# Side-chain replacements in a minibinder against an iron-molybdenum cofactor biosynthesis domain

The starting design was a 63-residue minibinder that set a loop and two helices against a dinitrogenase iron-molybdenum cofactor biosynthesis domain-containing protein from the TACK group of archaea. Binding was never measured; all structures and outcomes here were computed predictions.

Target sequence: MRIAVPVVKSGDKILLVPHFGRAPSFAIIDLDGNSYRIVEIFQNPFLTHSHGRGVGVVNELVKKGVNTLLSLGAGYGAYYRLRELGIKIYYVTPPQGKKTMTLQEAMEMFLAGKAEEATGPREEDESH

Starting design: NKKKKLNALDVENEDGVSFRDLLRAMLRAFMRALRQGNGRVSRSARRRFMRDLRRVLRRHAAQ

Computed backbone of the complex, before any changes:
Amino acid sequence: MRIAVPVVKSGDKILLVPHFGRAPSFAIIDLDGNSYRIVEIFQNPFLTHSHGRGVGVVNELVKKGVNTLLSLGAGYGAYYRLRELGIKIYYVTPPQGKKTMTLQEAMEMFLAGKAEEATGPREEDESH
Amino acid sequence: NKKKKLNALDVENEDGVSFRDLLRAMLRAFMRALRQGNGRVSRSARRRFMRDLRRVLRRHAAQ
């Protein structure tokens, strides 16, 4: 299983971010049974594009052999593009009272079966 | 802003996905679900898809 996680580096920490297409970076993780390995963390090459950012990111993840997204959320464009390509989506949520989640915490929740398999988009805000 | 959009279908959201591409992706994702279910999708899956489609159309109309 190869998992993509939208992340940002903050000092020595790797934190999840809620924005799939505007994530600064993605962690690529190989999961084998109950053990995982960070294969790479790569910068999002599409952050500065004026359009097509969401499509470009998804295509890059497919090229890297990603079959699963683990994220705080996914907007409508990201959600349906990933589902079109057969990529599974799991959501994690920071525990009540916390504002952030590290990559390690997210992977622990996933391995413990505490990530929710997505049945639709999850947006951080509903303004539009 | 310099120009109004020339084609409403090509207006992109915050994620850089055009309305046209979003509709295409939604249709293709639903067709994938139909193939995996041998021409069937659950009632809840149909309801979620229609809810999402209505929301996407409403947001586009509000631009």
């Amino acid at each position: 299983m190869r998992i993509a996680v939208p992340v940002v580096k903050s000092g020595d920490k790797i934190l999840l971010v809620p924005h799939f297409g505007r994530a600064p970076s993605f962690a690529i993780i190989d999961l084998d049974g109950n053990s995982y390995r960070i294969v790479e963390i790569f910068q999002n090459p599409f952050l500065t594009h004026s359009h097509g950012r969401g499509v470009g990111v998804v295509n890059e993840l497919v090229k890297k052999g990603v079959n699963t997204l683990l994220s705080l959320g996914a907007g409508y464009g990201a959600y349906y593009r990933l589902r079109e390509l057969g990529i599974k989506i799991y959501y994690v949520t920071p525990p009540q009272g916390k504002k952030t989640m590290t990559l390690q915490e997210a992977m622990e929740m996933f391995l413990a079966g505490k990530a929710e398999e997505a049945t639709g988009p999850r947006e951080e805000d509903e303004s539009h | 802003n310099k120009k109004k959009k020339l084609n409403a279908l090509d207006v992109e959201n915050e994620d850089g996905v055009s309305f046209r591409d979003l509709l295409r992706a939604m249709l293709r994702a639903f067709m994938r679900a139909l193939r995996q279910g041998n021409g069937r999708v659950s009632r809840s899956a149909r309801r979620r898809f229609m809810r999402d489609l209505r929301r996407v159309l409403r947001r586009h109309a509000a631009q």

The binder's loop, from Glu12 to Val17, ran along target residues His51 to Gly54 and hydrogen-bonded to their backbone. Its first helix, from Leu22 to Arg32, lay along the target helix bearing Tyr76, Tyr80 and Glu84. Its second helix also covered these tyrosines and reached the target's Thr119 and Glu123. Each round modified the template, meaning the best design up to that point.

## 1. Positions 16 and 26

With threonine in place of Gly16 and leucine in place of Met26, the design was predicted to bind far worse. Gly16 had made a backbone hydrogen bond to the target's Gly52, and Met26 had rested on its Tyr80. The variant could not be placed reliably, and neither replacement could be blamed individually. The starting design remained the template.

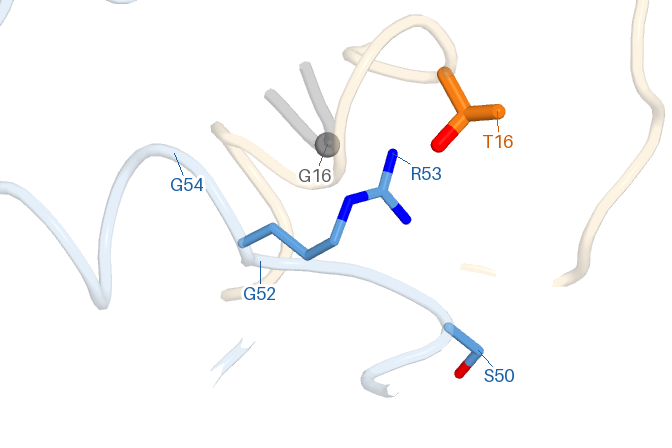
Threonine in place of Gly16, overlaid on the earlier pose, with the old residue gray, the new one orange and target residues Ser50, Gly52, Arg53 and Gly54 blue. The close-ups each come from a single predicted structure, whose polar contacts are dashed; the text follows the consensus of the predictions, so the two can differ.

## 2. Position 25

Serine in place of Ala25 was strongly favored by the calculation. Alanine, in the first helix, had packed against the target's Tyr80. Serine kept that contact and added a hydrogen bond to the target's Glu84, suggesting that its hydroxyl supplied a polar partner while taking little extra room. This variant became the template.

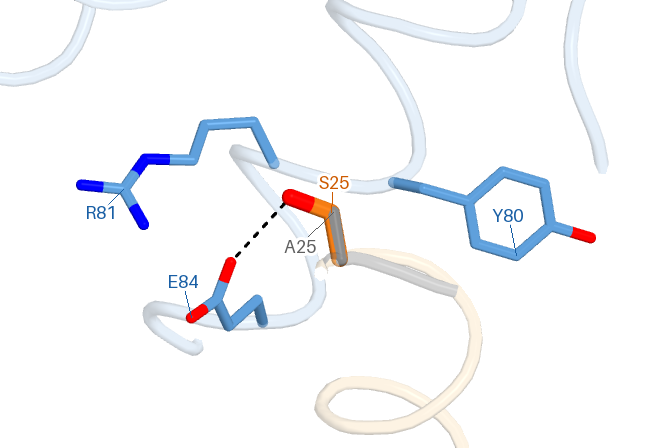
Serine in place of Ala25, with target residues Tyr80, Arg81 and Glu84.

## 3. Position 55

Aspartate in place of Arg55 was predicted to be very harmful and was not kept. Arginine, in the second helix, had lain against the target's Tyr76, whereas aspartate hydrogen-bonded to it. The short side chain probably covered the ring less well, and its negative charge may have been unwelcome near the target's Glu123.

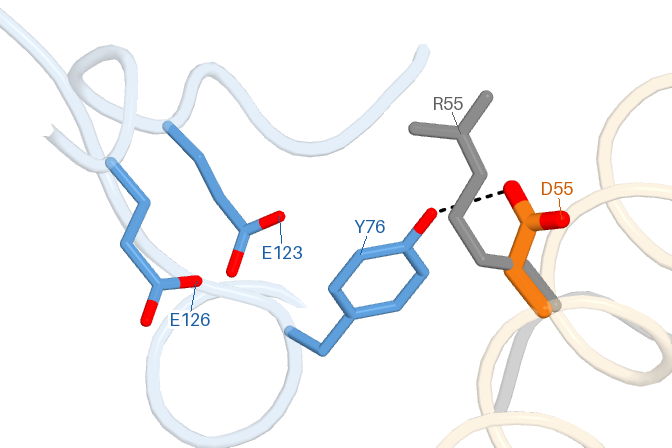
Aspartate in place of Arg55, with target residues Tyr76, Glu123 and Glu126.

## 4. Position 16

Glutamate in place of Gly16 gave a design predicted to bind worse, so the template stood. Glutamate packed against the target's Arg53 and formed a salt bridge with it, but the backbone bond to Gly52 disappeared. The binder's Glu12 also lost its packing with His51, and its Asp15 lost a backbone bond to Gly54. The new charge pair apparently did not repay the disturbance to the loop.

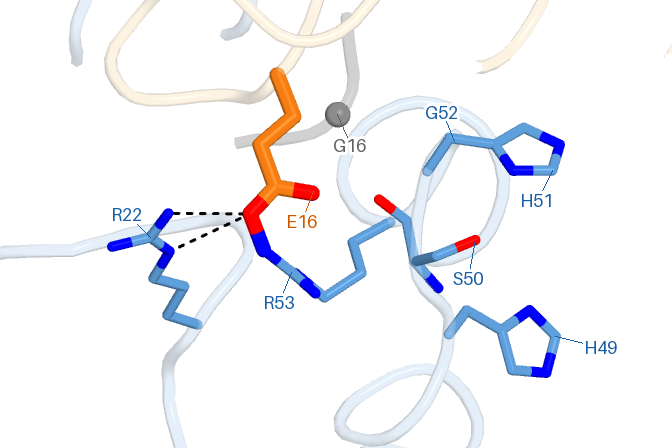
Glutamate in place of Gly16, with target residues Arg22 and His49 through Arg53.

## 5. Positions 17 and 32

Leucine in place of Val17, together with tyrosine in place of Arg32, was strongly disfavored, and both were dropped. Val17 had only grazed the target's Gly54 and Gly77, while Arg32 had leaned on its Gly86. No dependable binding arrangement emerged, leaving the contribution of each replacement unknown.

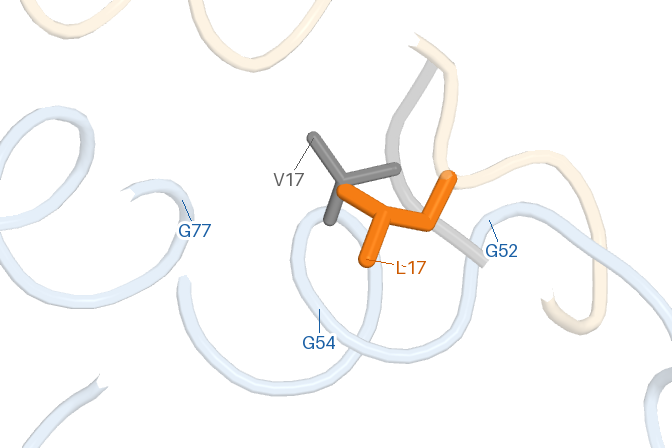
Leucine in place of Val17, overlaid on the earlier pose, with target residues Gly52, Gly54 and Gly77.

## 6. Position 17

Phenylalanine in place of Val17 was predicted to be helpful. Where valine had skimmed the surface, the ring settled among the target's Phe20, Gly54, Val55, Val58, Gly77, Ala78 and Arg81. It appeared to fill a largely nonpolar hollow left open by small residues. Nearby, the binder's Glu14 gained contact with Arg22, its Gly16 a backbone bond to Gly54, and its Ser25 contact with Arg81. Phe17 joined Ser25 in the template.

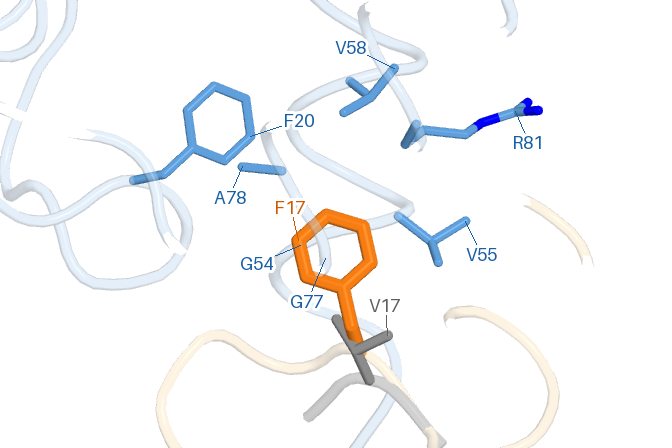
Phenylalanine in place of Val17, with target residues Phe20, Gly54, Val55, Val58, Gly77, Ala78 and Arg81.

## 7. Positions 6 and 36

With lysine in place of Leu6 and glutamate in place of Gln36, the design was predicted to bind better, and both replacements were carried forward. Neither position, one in the loop and one in the first helix, touched the target consistently before or after. The binder's Arg32 gained a hydrogen bond to the backbone of the target's Glu84, so the benefit may have been indirect. The contacts did not show which replacement mattered.

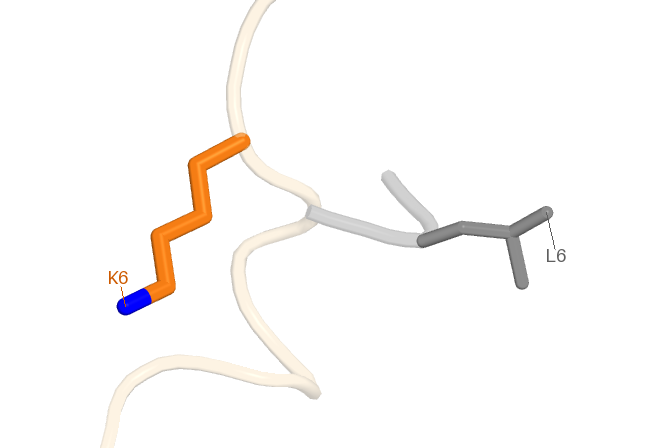
Lysine in place of Leu6, with the old binder overlaid on the new pose and no target residue near enough to draw.

## 8. Position 18

Proline in place of Ser18 was predicted to be harmless but offered no advantage, and the template was unchanged. Serine had made no lasting contact, and proline merely brushed the target's Val55. The binder's Phe17 regained contact with Val58, while its Arg48 stopped packing against Thr119. This loop position seemed peripheral enough to accept a rigid residue.

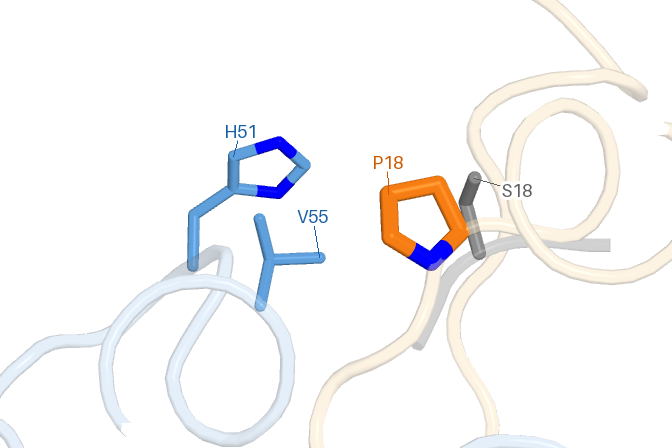
Proline in place of Ser18, with target residues His51 and Val55.

## 9. Positions 12 and 25

Aspartate in place of Glu12 and glutamine in place of Ser25 were jointly predicted to be very harmful and were set aside. Glu12 had touched the target's His51 and bonded to the Gly52 backbone, while Ser25 had sat against Tyr80 and Arg81 and bonded to Glu84. Aspartate might have been too short or glutamine too long, but the modelled complex was too uncertain to tell.

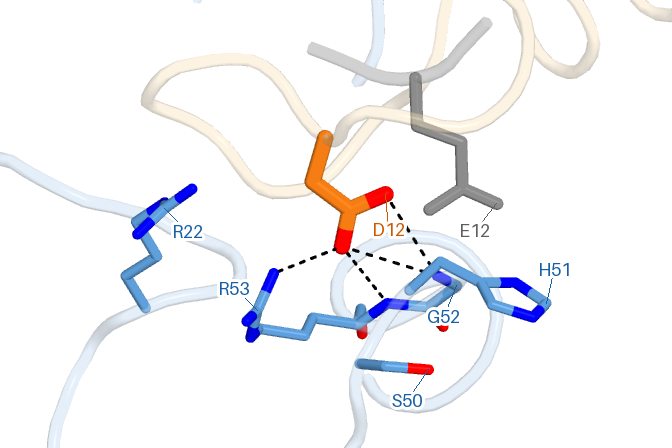
Aspartate in place of Glu12, with target residues Arg22 and Ser50 through Arg53.

## 10. Positions 22 and 29

The variant with tyrosine in place of Leu22 and threonine in place of Ala29 was predicted to bind far worse and was discarded. Leu22 had contacted the target's Tyr76, and Ala29 its Arg83 and Glu84. Either larger side chain could have crowded the facing helices, although there was no trustworthy pose in which to check this.

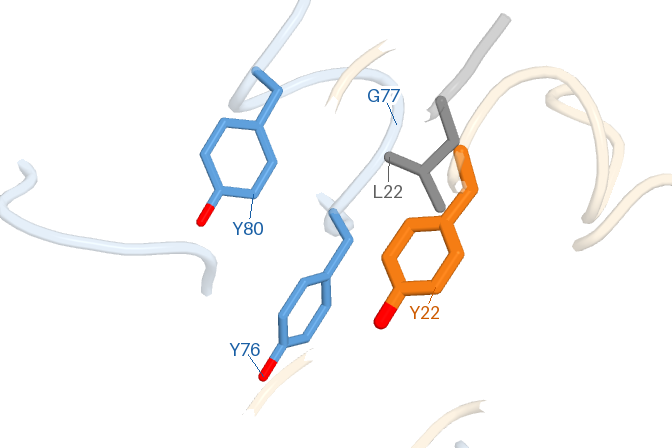
Tyrosine in place of Leu22, with target residues Tyr76, Gly77 and Tyr80.

## 11. Position 32

Alanine in place of Arg32 was heavily disfavored by the calculation, and arginine stayed. It had hydrogen-bonded to the backbone of the target's Glu84 and rested on Gly86, just past the end of the helix. Alanine made no stable contact, and the binder's Asp15 also lost its packing with Gly21. Position 32 probably needed a long hydrogen-bond donor.

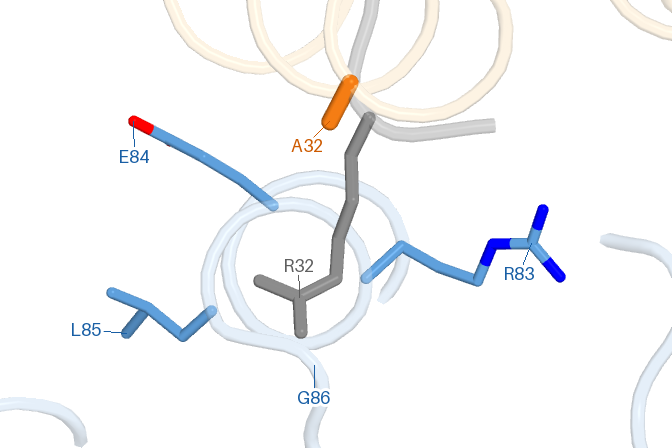
Alanine in place of Arg32, with target residues Arg83 through Gly86.

## 12. Position 28

Valine in place of Arg28 was predicted to be very harmful and was not adopted. Valine still touched the target's Glu84 but could not reproduce arginine's salt bridge to it. The binder's Ala29 traded Arg83 and Glu84 for Tyr80, and its Arg32 came off Gly86. These losses apparently outweighed any relief from removing a positive charge beside the target's Arg81.

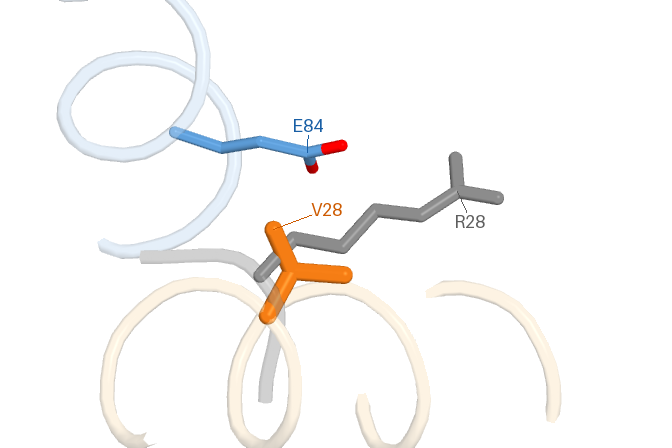
Valine in place of Arg28, with target residue Glu84.

## 13. Positions 16 and 55

With valine in place of Gly16 and tryptophan in place of Arg55, the design was predicted to bind far worse, and the template held. Valine lacked glycine's backbone bond to the target's Gly54, and tryptophan lay against Tyr76 without arginine's hydrogen bond. The binder shifted, and its Glu12 and Glu14 lost contacts along His51 to Arg53. The loop disruption resembled that in round 4, though tryptophan may also have contributed.

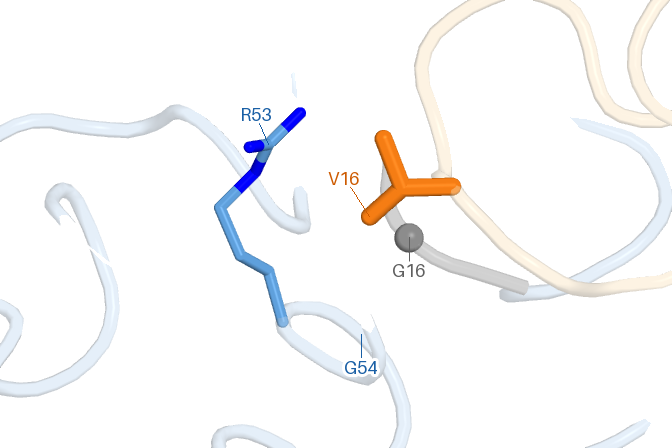
Valine in place of Gly16, with target residues Arg53 and Gly54.

## 14. Positions 15 and 52

Tryptophan in place of Asp15, combined with isoleucine in place of Asp52, was strongly disfavored, and neither was retained. Asp15 had hydrogen-bonded to the target's backbone at Gly21, Arg22 and Gly54 and formed a salt bridge with Arg22. The binder's Asp52 had touched Tyr76 and Tyr80 and bonded to the latter. The variant found no credible pose, which the loss of either carboxylate might explain.

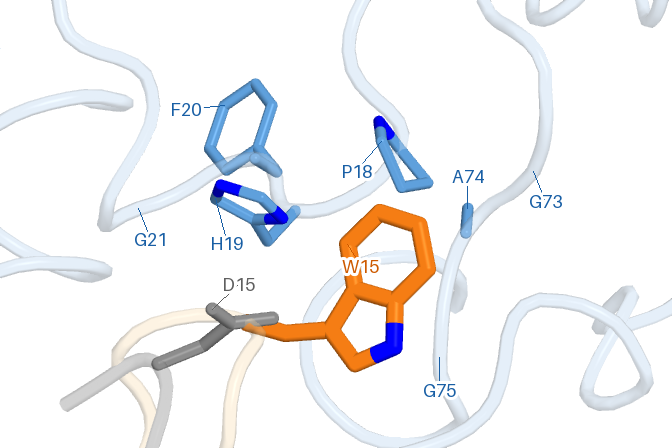
Tryptophan in place of Asp15, with target residues Pro18 through Gly21 and Gly73 through Gly75.

## 15. Position 32

Methionine in place of Arg32 yielded a design predicted to bind far worse, so it was not carried forward. Methionine reached the target's Glu84 but lacked both the hydrogen bond to its backbone and the contact with Gly86. Taken with round 11, this suggested that length alone was insufficient and that arginine's charged, hydrogen-bonding tip mattered.

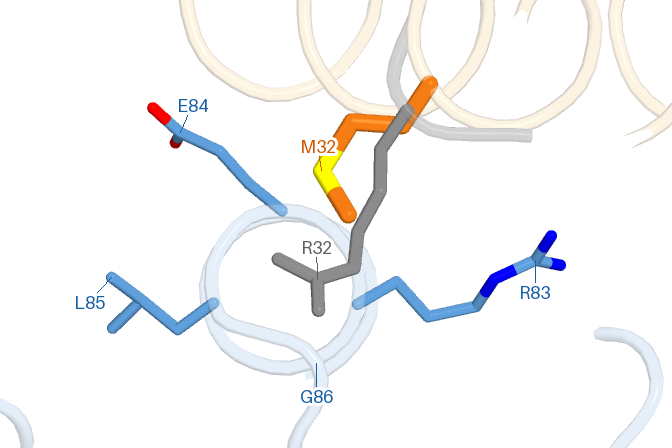
Methionine in place of Arg32, with target residues Arg83 through Gly86.

## 16. Position 55

Phenylalanine in place of Arg55 was predicted to be harmless, though without a gain the template kept arginine. The ring preserved the packing against the target's Tyr76 and gave up the hydrogen bond. Set beside the aspartate of round 3, this implied that covering the tyrosine without adding negative charge mattered more than bonding to it.

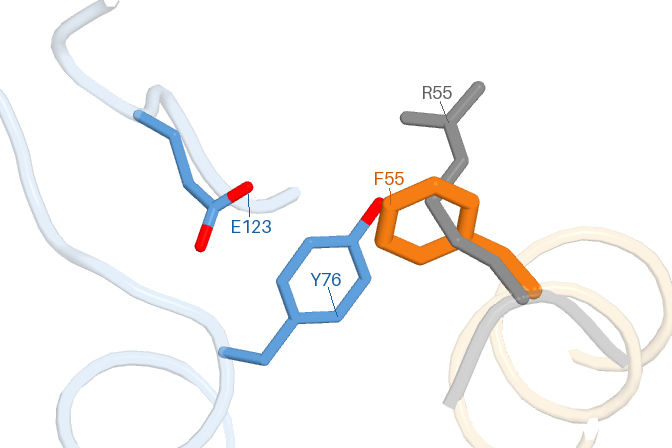
Phenylalanine in place of Arg55, with target residues Tyr76 and Glu123.

## 17. Positions 16 and 48

Proline in place of Gly16 and methionine in place of Arg48 were together predicted to be very harmful and were left out. Proline, which has no amide hydrogen, lost the backbone bond to the target's Gly54, while the binder's Glu12 and Asp15 lost bonds to Gly52 and Gly21, respectively. Methionine still touched the target's Thr119 but no longer bonded to its backbone. Either set of losses could have driven the result.

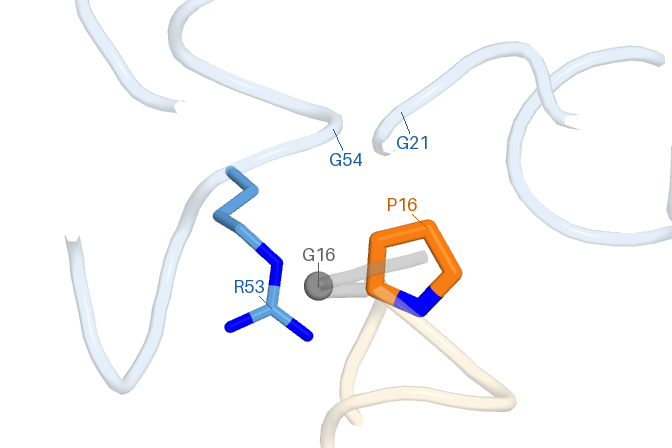
Proline in place of Gly16, with target residues Gly21, Arg53 and Gly54.

## The final design and what the target favored

The template from round 7 was the best overall and was predicted to bind far better than the starting design. It carried Lys6, Phe17, Ser25 and Glu36.

Final design: NKKKKKNALDVENEDGFSFRDLLRSMLRAFMRALREGNGRVSRSARRRFMRDLRRVLRRHAAQ

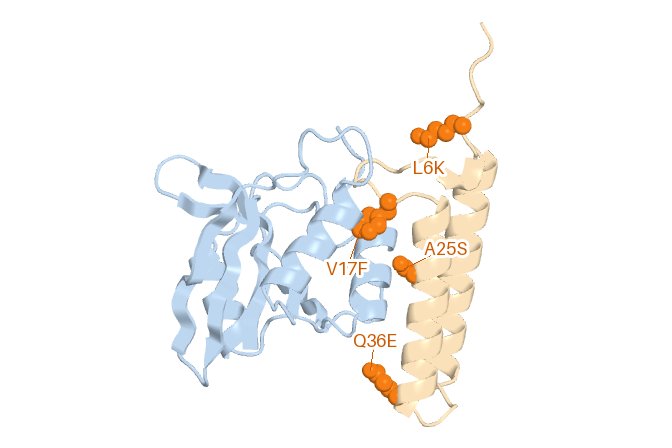
The final complex, with the target pale blue, the binder pale orange and side chains that differ from the start as orange spheres.

In the binder's loop, the predictions favored phenylalanine at 17 to fill the hollow by the target's Phe20, and glycine at 16 to let the backbones meet. Acidic residues at 12, 14 and 15 engaged the target's loops around Arg22 and Gly52, although none was tested alone.

In the first helix, they favored a small hydrogen-bonding side chain at 25 and arginines at 28 and 32, all converging on the target's Glu84. Leu22, Met26, Ala29, Arg48 and Asp52 also lined the interface but were varied only in pairs. Position 55 accepted either arginine or phenylalanine against the target's Tyr76.

The predictions argued against adding a side chain at 16, making 28 or 32 nonpolar, or placing a short acidic residue at 55.